# Recognizing a loop-rich site on cellulose synthase operon protein D

A site built largely from loops asks a binder to handle several kinds of chemistry at once. Exposed backbone needs hydrogen-bond partners once water is displaced, and nonpolar side chains lie right beside charged ones. An antibody Fv meets this problem on cellulose synthase operon protein D from Enterobacteriaceae. All structures and binding outcomes here are predicted from models of the interface, not measured.

Target sequence: MNDAQLLKYFQSQQTQPGWFSLLHIMIESMVANAGEEESRQFLVQMGDTLAGRFPLPVARTVGELETQINGRLAIFNWGYIDIEASETAMLIRHMALPVPGEEAQQASWNNAFSAVLEGVYARWIRDQGGKPHVSLWRESSPSTTVVHFRYQISR

Starting Fv: VH: QVQLVQSGAEVKKPGASVKVSCKASGYTFTDRYMHWVRQAPGQGLEWIGYIDRDDGKAYYNQKFKNRVTMTRDTSTSTAYMELSRLRSEDTAVYYCARQGSTIWTDGGDLDIWGQGTTLTVSS VL: DIQMTQSPSSLSASVGDRVTITCKASQSITSGSKKFLNWYQQKPGKAPKLLIYAASYLESGVPSRFSGSGSGTDFTLTISPVQAEDFATYYCQQEYSKPLTFGAGTKLELK

Folding the sequences together gives this model.
């Protein structure tokens, strides 16, 4: 078995056919009935709610925050992150995202799941002591399994 | 081991100035915010201000307006606090203290403290 | 400025006792789930030592007989059981906003 076949095998373990397929249908139905922008806002709120149910311990360093987020993501089997911090921002690189096996579904899934993750990360960071008016947003998606988020650190 | 070592005791007359030093070791000096706190004899703790780790700008408790200056020298890992126009009420032990949190600029969990510098202001 | 009111100002205890010290902020010092309150121990002639950050998290090396709780404006430090080395003055401190402010202290004395 070559590396590409092994990767496909492990990717299929992230996306159990029954539950993942149902979730994808629910998202498609939401968009069809409410439109893309209202669906995005709802998905961000779902992420916020999810993060509220799985709170993080207080972190005092970026490395501690990274470790705690990765602990939660491992339980969800949602891949992993690193955080690159500067004086004014944190760049959160989310890797090994679960994706649908069918290529035609991957873009719509990436948009929806990124919206959920925006809500998750915004809530977790706010709960760590970030001020309420600070923004977190999806900055880029370098591949179907990688999404980058930016959080602006207030002074 | 992380350590903050302060300059020695000072005796000053009213109207003079004092400059207290705080030398850091055991960690990367520019990774952490540095605060100054004082304690008058038999009294509680009073926050004076802090130095931003990134640009070295100081932020002061308004109580000390125009009398305090905080600086640092990153090449020697040393922070300084200068208090001018001294009054007898400035008699206190002056501490430097490191901020534990590195995520937020508005933190104040002071995890490592210097040994203190006693200032006596008397005529 | 946020005022921090500590009580009692002093108390006496024996080794083995359970003691509780309270701290009240003049306004809420909780935002989201984070609680912007720290506790310090100070022995005579020594610098303060951080015991607890974020109301309930023990600083590294601090014994588990120390615990903190509370939210909003009302916070407590509990020592159980009190040991000989715990006779000291204890300060609460808020970090919600600048200036940082401390309580007046609670002196724990041997009975």

Numbering is sequential along each chain and follows no antibody scheme. Antibody residues are marked heavy-chain or light-chain, and all others belong to the target. Each step modifies the best design so far and is compared with it.

## The center of CDR-H3 and the CDR-H2 flank

Step 1, heavy-chain I103V, is predicted to destabilize the complex severely. The isoleucine, in CDR-H3, lies against A59, R60, T61 and V62. Valine keeps the branching but is one carbon shorter, so it may fill this space less well. That is only an inference, since the variant cannot be placed reliably on the target. Isoleucine stays.

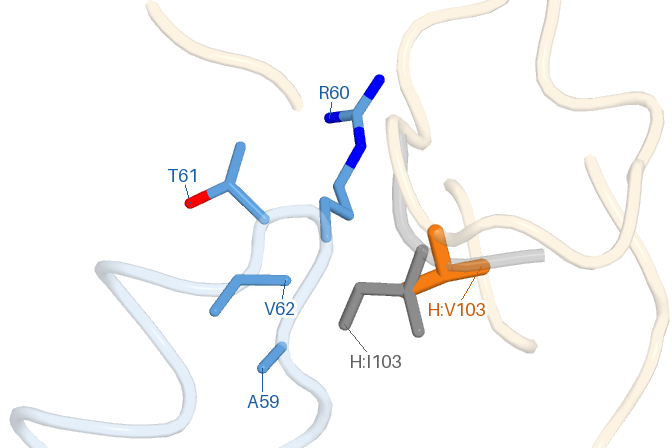
Heavy-chain I103V laid onto the earlier design's pose beside A59, R60, T61 and V62, with the old side chain gray, the new one orange and target residues blue. Each close-up shows one of several predicted models, with close polar atoms joined by dashes; some don't hold up in repeat predictions, and the text doesn't count them.

In step 2, heavy-chain W104F leaves the modelled interaction about as strong as before. Tryptophan rests against I125, Q128, G129, G130 and Y151 and hydrogen-bonds to the Q128 backbone. Phenylalanine gives up that bond and I125 but keeps the rest. Elsewhere, heavy-chain I103 reaches L65, and heavy-chain D52 loses its salt bridge to R155. A flat, nonpolar ring apparently does much of the job, but the replacement is not kept.

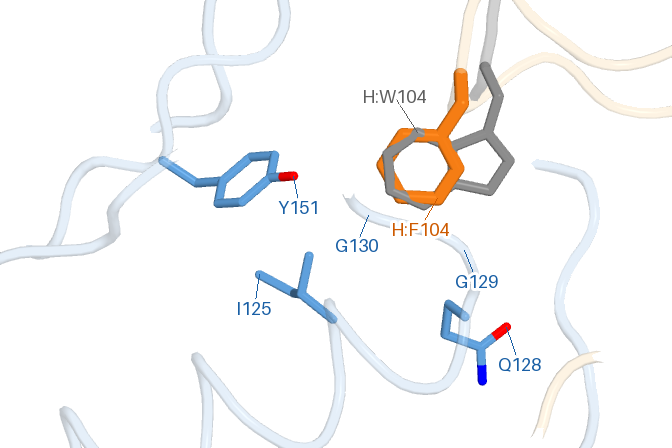
Heavy-chain W104F with I125, Q128, G129, G130 and Y151.

Step 3 pairs heavy-chain D54H with heavy-chain I103L and comes out ahead in the prediction. The CDR-H2 aspartate forms a salt bridge with R155 but also sits near the like charge of E87. Histidine gives up the bridge and hydrogen-bonds to E87, plausibly relieving repulsion.

Leucine keeps the isoleucine's packing against A59, T61 and V62 and makes a backbone-to-backbone hydrogen bond with R60. Heavy-chain S101 gains a bond to the R60 backbone as heavy-chain T102 loses one, and heavy-chain W104 reaches M90. Both replacements are carried forward, and neither can be credited alone.

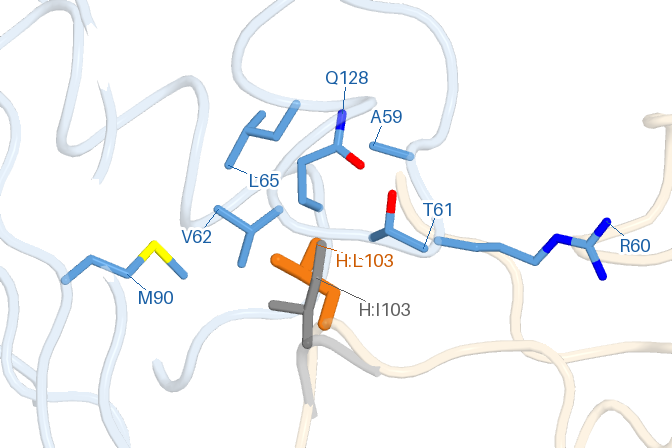
Heavy-chain I103L with A59 through V62, L65, M90 and Q128.

With heavy-chain T105P in step 4, the modelled interaction gets stronger. The threonine has no lasting contact with the target, whereas proline leans against R155. Proline also restricts its own backbone, so it may help hold the neighboring leucine and tryptophan in position. It joins the best design so far.

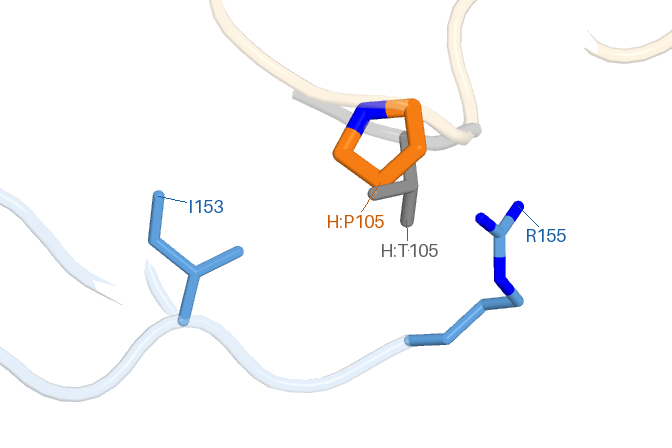
Heavy-chain T105P with I153 and R155.

## Around R60 and the glycine pair

Step 5 combines heavy-chain D109W with light-chain Y57M, giving a far poorer predicted binder. The CDR-H3 aspartate forms a salt bridge with R60, while the CDR-L2 tyrosine covers P57 and V58 and hydrogen-bonds to the V58 backbone. Tryptophan lacks the charge, and methionine lacks both ring and hydroxyl. No dependable bound arrangement emerges to show which loss matters more, and both replacements are dropped.

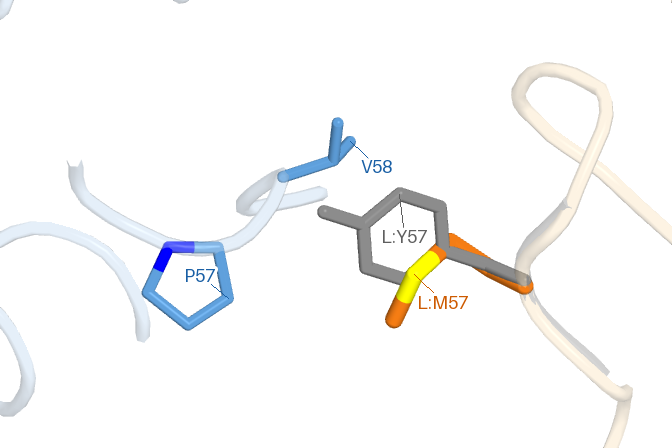
Light-chain Y57M laid onto the earlier design's pose beside P57 and V58.

In step 6, heavy-chain S101W together with heavy-chain W104H underperforms by a wide margin in silico. The small serine fits against R60 and bonds to its backbone, and the original tryptophan spans M90, I125, Q128, the glycine pair G129 and G130, and Y151. The variant's placement is uncertain. Crowding at the first position or a smaller, more polar ring at the second could be responsible, and neither replacement is kept.

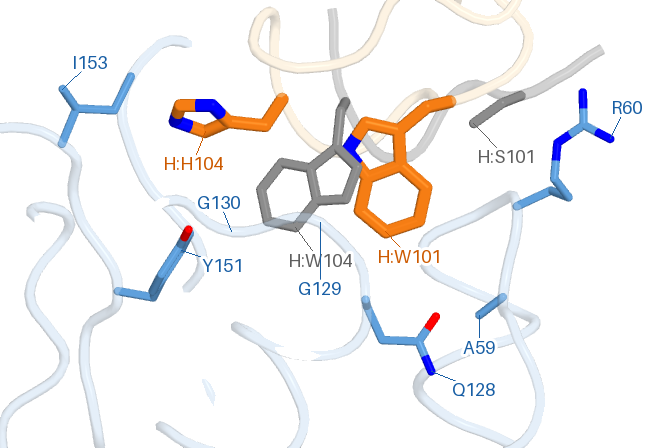
Heavy-chain S101W and heavy-chain W104H with A59, R60, Q128 through G130, Y151 and I153.

Step 7, heavy-chain W104Y, comes out behind in the prediction. Tyrosine stays on the glycines and hydrogen-bonds to the I125 backbone, but loses the tryptophan's wider packing and its bond to Q128. Heavy-chain L103 also leaves A59, and light-chain Y57 leaves P57. Phenylalanine is tolerated in the starting design, so the added hydroxyl may draw the ring into a less useful position. Tryptophan stays.

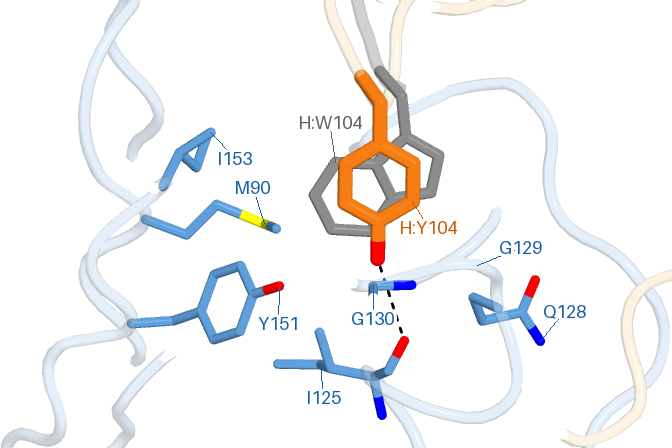
Heavy-chain W104Y with M90, I125, Q128 through G130, Y151 and I153.

Heavy-chain P105D, in step 8, makes no appreciable difference to predicted binding. The proline's contact with R155 disappears, and aspartate finds no steady partner despite that nearby positive charge. The contacts do not explain why aspartate matches proline when threonine does not, and they caution against crediting step 4 to R155 packing alone. Proline is retained.

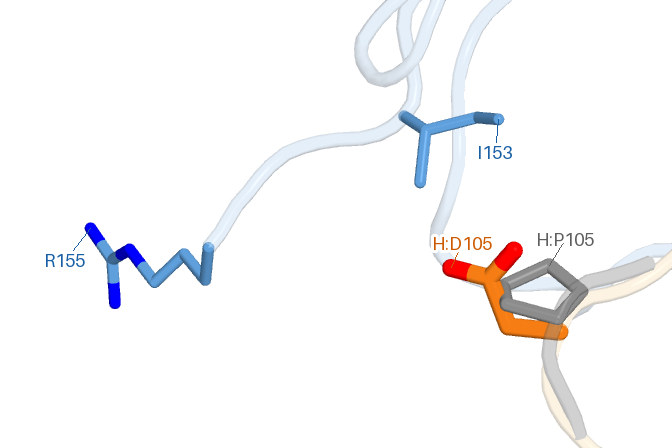
Heavy-chain P105D with I153 and R155.

Step 9 introduces heavy-chain W104L, and the modelled interaction gets weaker. Leucine touches Q128, G129 and Y151 but loses M90, I125, G130 and the hydrogen bond. Heavy-chain L103 picks up L65 and Q128, and light-chain K34 bonds to the Q128 backbone, while light-chain S33 stops packing against D127. Glycines expose flat stretches of backbone, which a branched side chain probably covers less well than a ring can. The replacement is set aside.

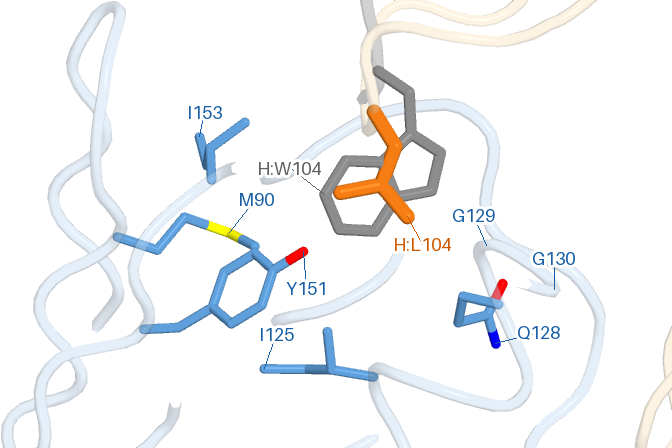
Heavy-chain W104L with M90, I125, Q128 through G130, Y151 and I153.

In step 10, light-chain Y53S is predicted to destabilize the complex greatly. This framework tyrosine lies against R60, which also forms salt bridges with heavy-chain D109 and light-chain E59. The ring may brace the arginine among its partners in a way that serine is too short to match, although the variant yields no trustworthy bound structure to confirm this. Tyrosine stays.

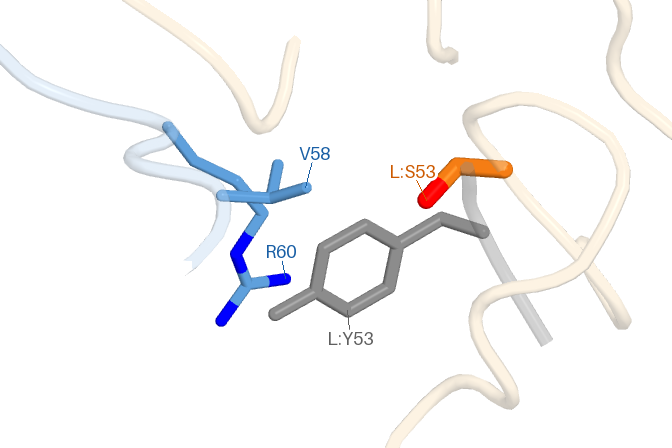
Light-chain Y53S with V58 and R60.

Step 11, heavy-chain W104M, yields a poorer predicted binder. Of the surface that tryptophan covers, methionine holds only G130, and the hydrogen bond is gone. The neighboring contacts shift just as in step 9. A flexible nonpolar chain seems no substitute for a broad, rigid face, and the best design so far is unchanged.

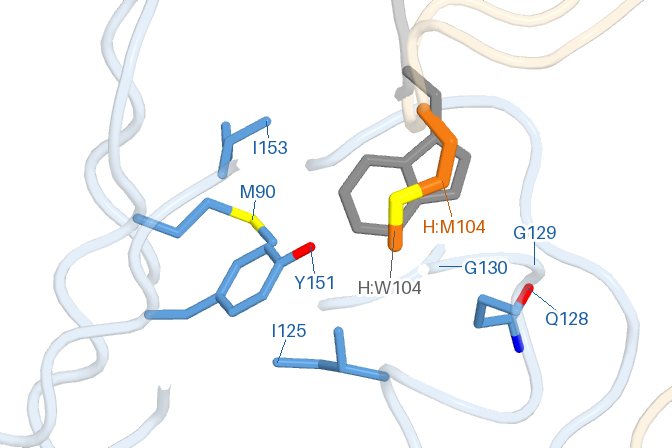
Heavy-chain W104M with M90, I125, Q128 through G130, Y151 and I153.

## The light-chain loops and adjoining CDR-H3

Light-chain Y57F underperforms in silico in step 12. Phenylalanine still meets V58, but it cannot hydrogen-bond to that residue's backbone and no longer touches P57. A new backbone bond between light-chain K34 and D127 does not compensate. Because only the hydroxyl is removed, that group probably helps anchor the ring on the target loop. Tyrosine is retained.

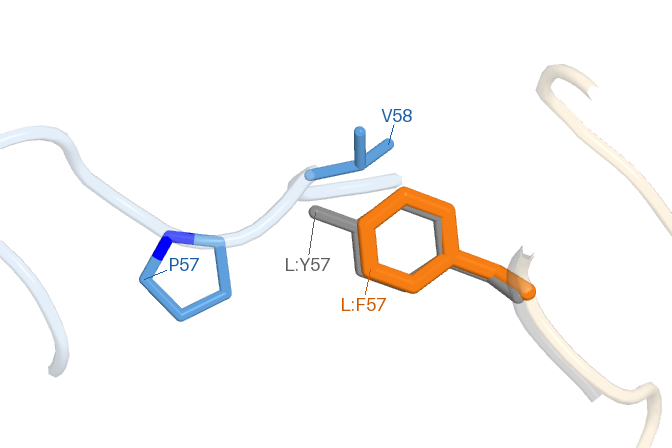
Light-chain Y57F with P57 and V58.

Step 13, heavy-chain D106T, comes out about level in the prediction. The aspartate's salt bridge with K131 is lost, and threonine makes no persistent contact in its place. An ion pair can be worth little when water solvates the separated charges nearly as well, which may be the case here. Aspartate stays.

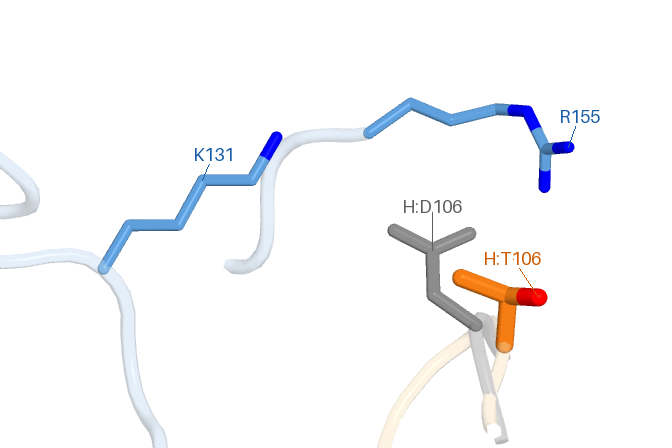
Heavy-chain D106T with K131 and R155.

Step 14 joins heavy-chain L103R with heavy-chain D106F, and the modelled interaction gets much weaker. Leucine nestles among A59, T61, V62 and M90 with its backbone bonded to R60, and aspartate pairs with K131. The variant settles into no convincing position. Since step 13 shows that the salt bridge can be spared, suspicion falls on a long, charged arginine in largely nonpolar surroundings, though phenylalanine may also contribute. Neither is kept.

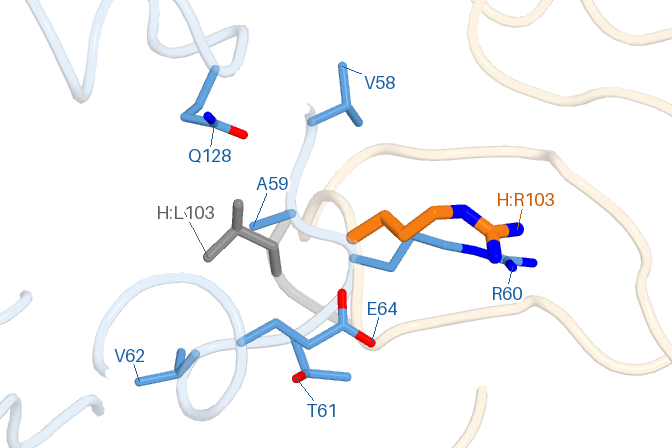
Heavy-chain L103R laid onto the earlier design's pose beside V58 through V62, E64 and Q128.

In step 15, light-chain K34Y is predicted to stabilize the complex. The CDR-L1 lysine lies along Q128 and G129. Tyrosine keeps both and extends to D127 and V58, so its ring plausibly helps by bridging separate segments of the target.

In CDR-H2, heavy-chain H54 gains further hydrogen bonding to E87 and heavy-chain Y59 meets R155, although heavy-chain D52 now lies near the like charge of E87. Heavy-chain L103 releases A59, and light-chain Y57 releases P57. The replacement is carried forward.

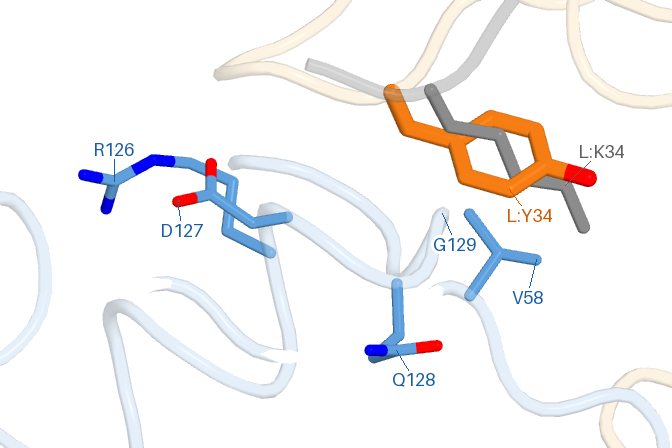
Light-chain K34Y with V58 and R126 through G129.

Step 16 pairs heavy-chain L103W with light-chain G32H and comes out far behind in the prediction. Tryptophan keeps L65 and M90, adds Q128 and bonds to the A59 backbone, but loses the leucine's hold on T61, V62 and the R60 backbone. In CDR-L1, glycine only grazes R126 and D127, whereas histidine rests against R126 and hydrogen-bonds to it.

Heavy-chain T102 gains T61, light-chain F36 gains K131, and heavy-chain D52 is no longer close to E87. However, hydrogen bonds from heavy-chain S101 to R60 and from heavy-chain H54 to E87 are lost. The bulky tryptophan may pry CDR-H3 out of register, but its effect cannot be separated from the histidine's. Both are dropped.

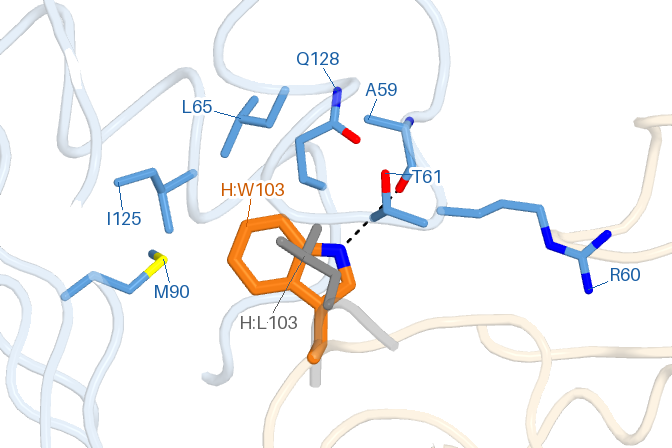
Heavy-chain L103W with A59, R60, T61, L65, M90, I125 and Q128.

## The interface as a whole

The best design overall comes from step 15. It carries heavy-chain D54H, heavy-chain I103L, heavy-chain T105P and light-chain K34Y. It is a far better predicted binder than the starting Fv, and its interface is modelled with confidence.

Final Fv: VH: QVQLVQSGAEVKKPGASVKVSCKASGYTFTDRYMHWVRQAPGQGLEWIGYIDRHDGKAYYNQKFKNRVTMTRDTSTSTAYMELSRLRSEDTAVYYCARQGSTLWPDGGDLDIWGQGTTLTVSS VL: DIQMTQSPSSLSASVGDRVTITCKASQSITSGSYKFLNWYQQKPGKAPKLLIYAASYLESGVPSRFSGSGSGTDFTLTISPVQAEDFATYYCQQEYSKPLTFGAGTKLELK

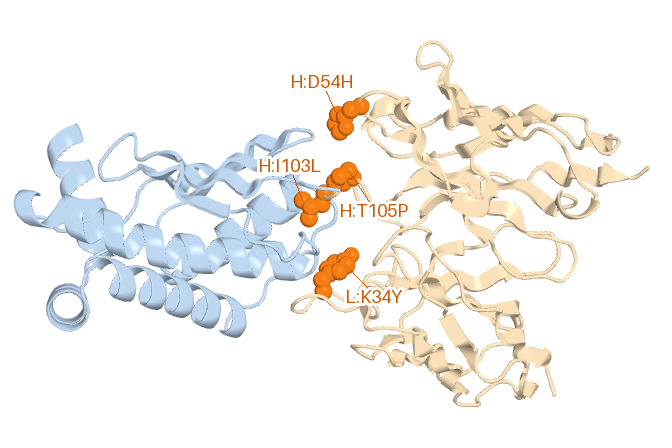
The whole final complex, with the target pale blue, the binder pale orange and side chains that differ from the start as orange spheres.

The predictions favor a nonpolar center in CDR-H3. Heavy-chain position 103 suits a medium aliphatic side chain such as leucine, fitted against T61, V62, L65 and M90. Valine fares much worse than isoleucine there, and the paired replacements containing arginine or tryptophan also fall far behind. Heavy-chain position 104 suits a broad nonpolar ring over the glycine pair. Tryptophan serves, and phenylalanine matches it in the starting design, while tyrosine, leucine and methionine are best avoided.

Around that center, the predictions favor tyrosines: light-chain Y53 against R60, light-chain Y57 with its hydroxyl on the V58 backbone, and light-chain Y34 between V58 and D127 through G129. Small heavy-chain S101 and acidic heavy-chain D109 beside R60, and heavy-chain H54 facing E87, also appear worth keeping, though each is tested only in a pair. There is more latitude at heavy-chain position 105, where proline and aspartate perform alike, and at heavy-chain position 106, whose salt bridge is dispensable. Above all, the predictions favor close-fitting side chains that leave the contacts around R60 intact.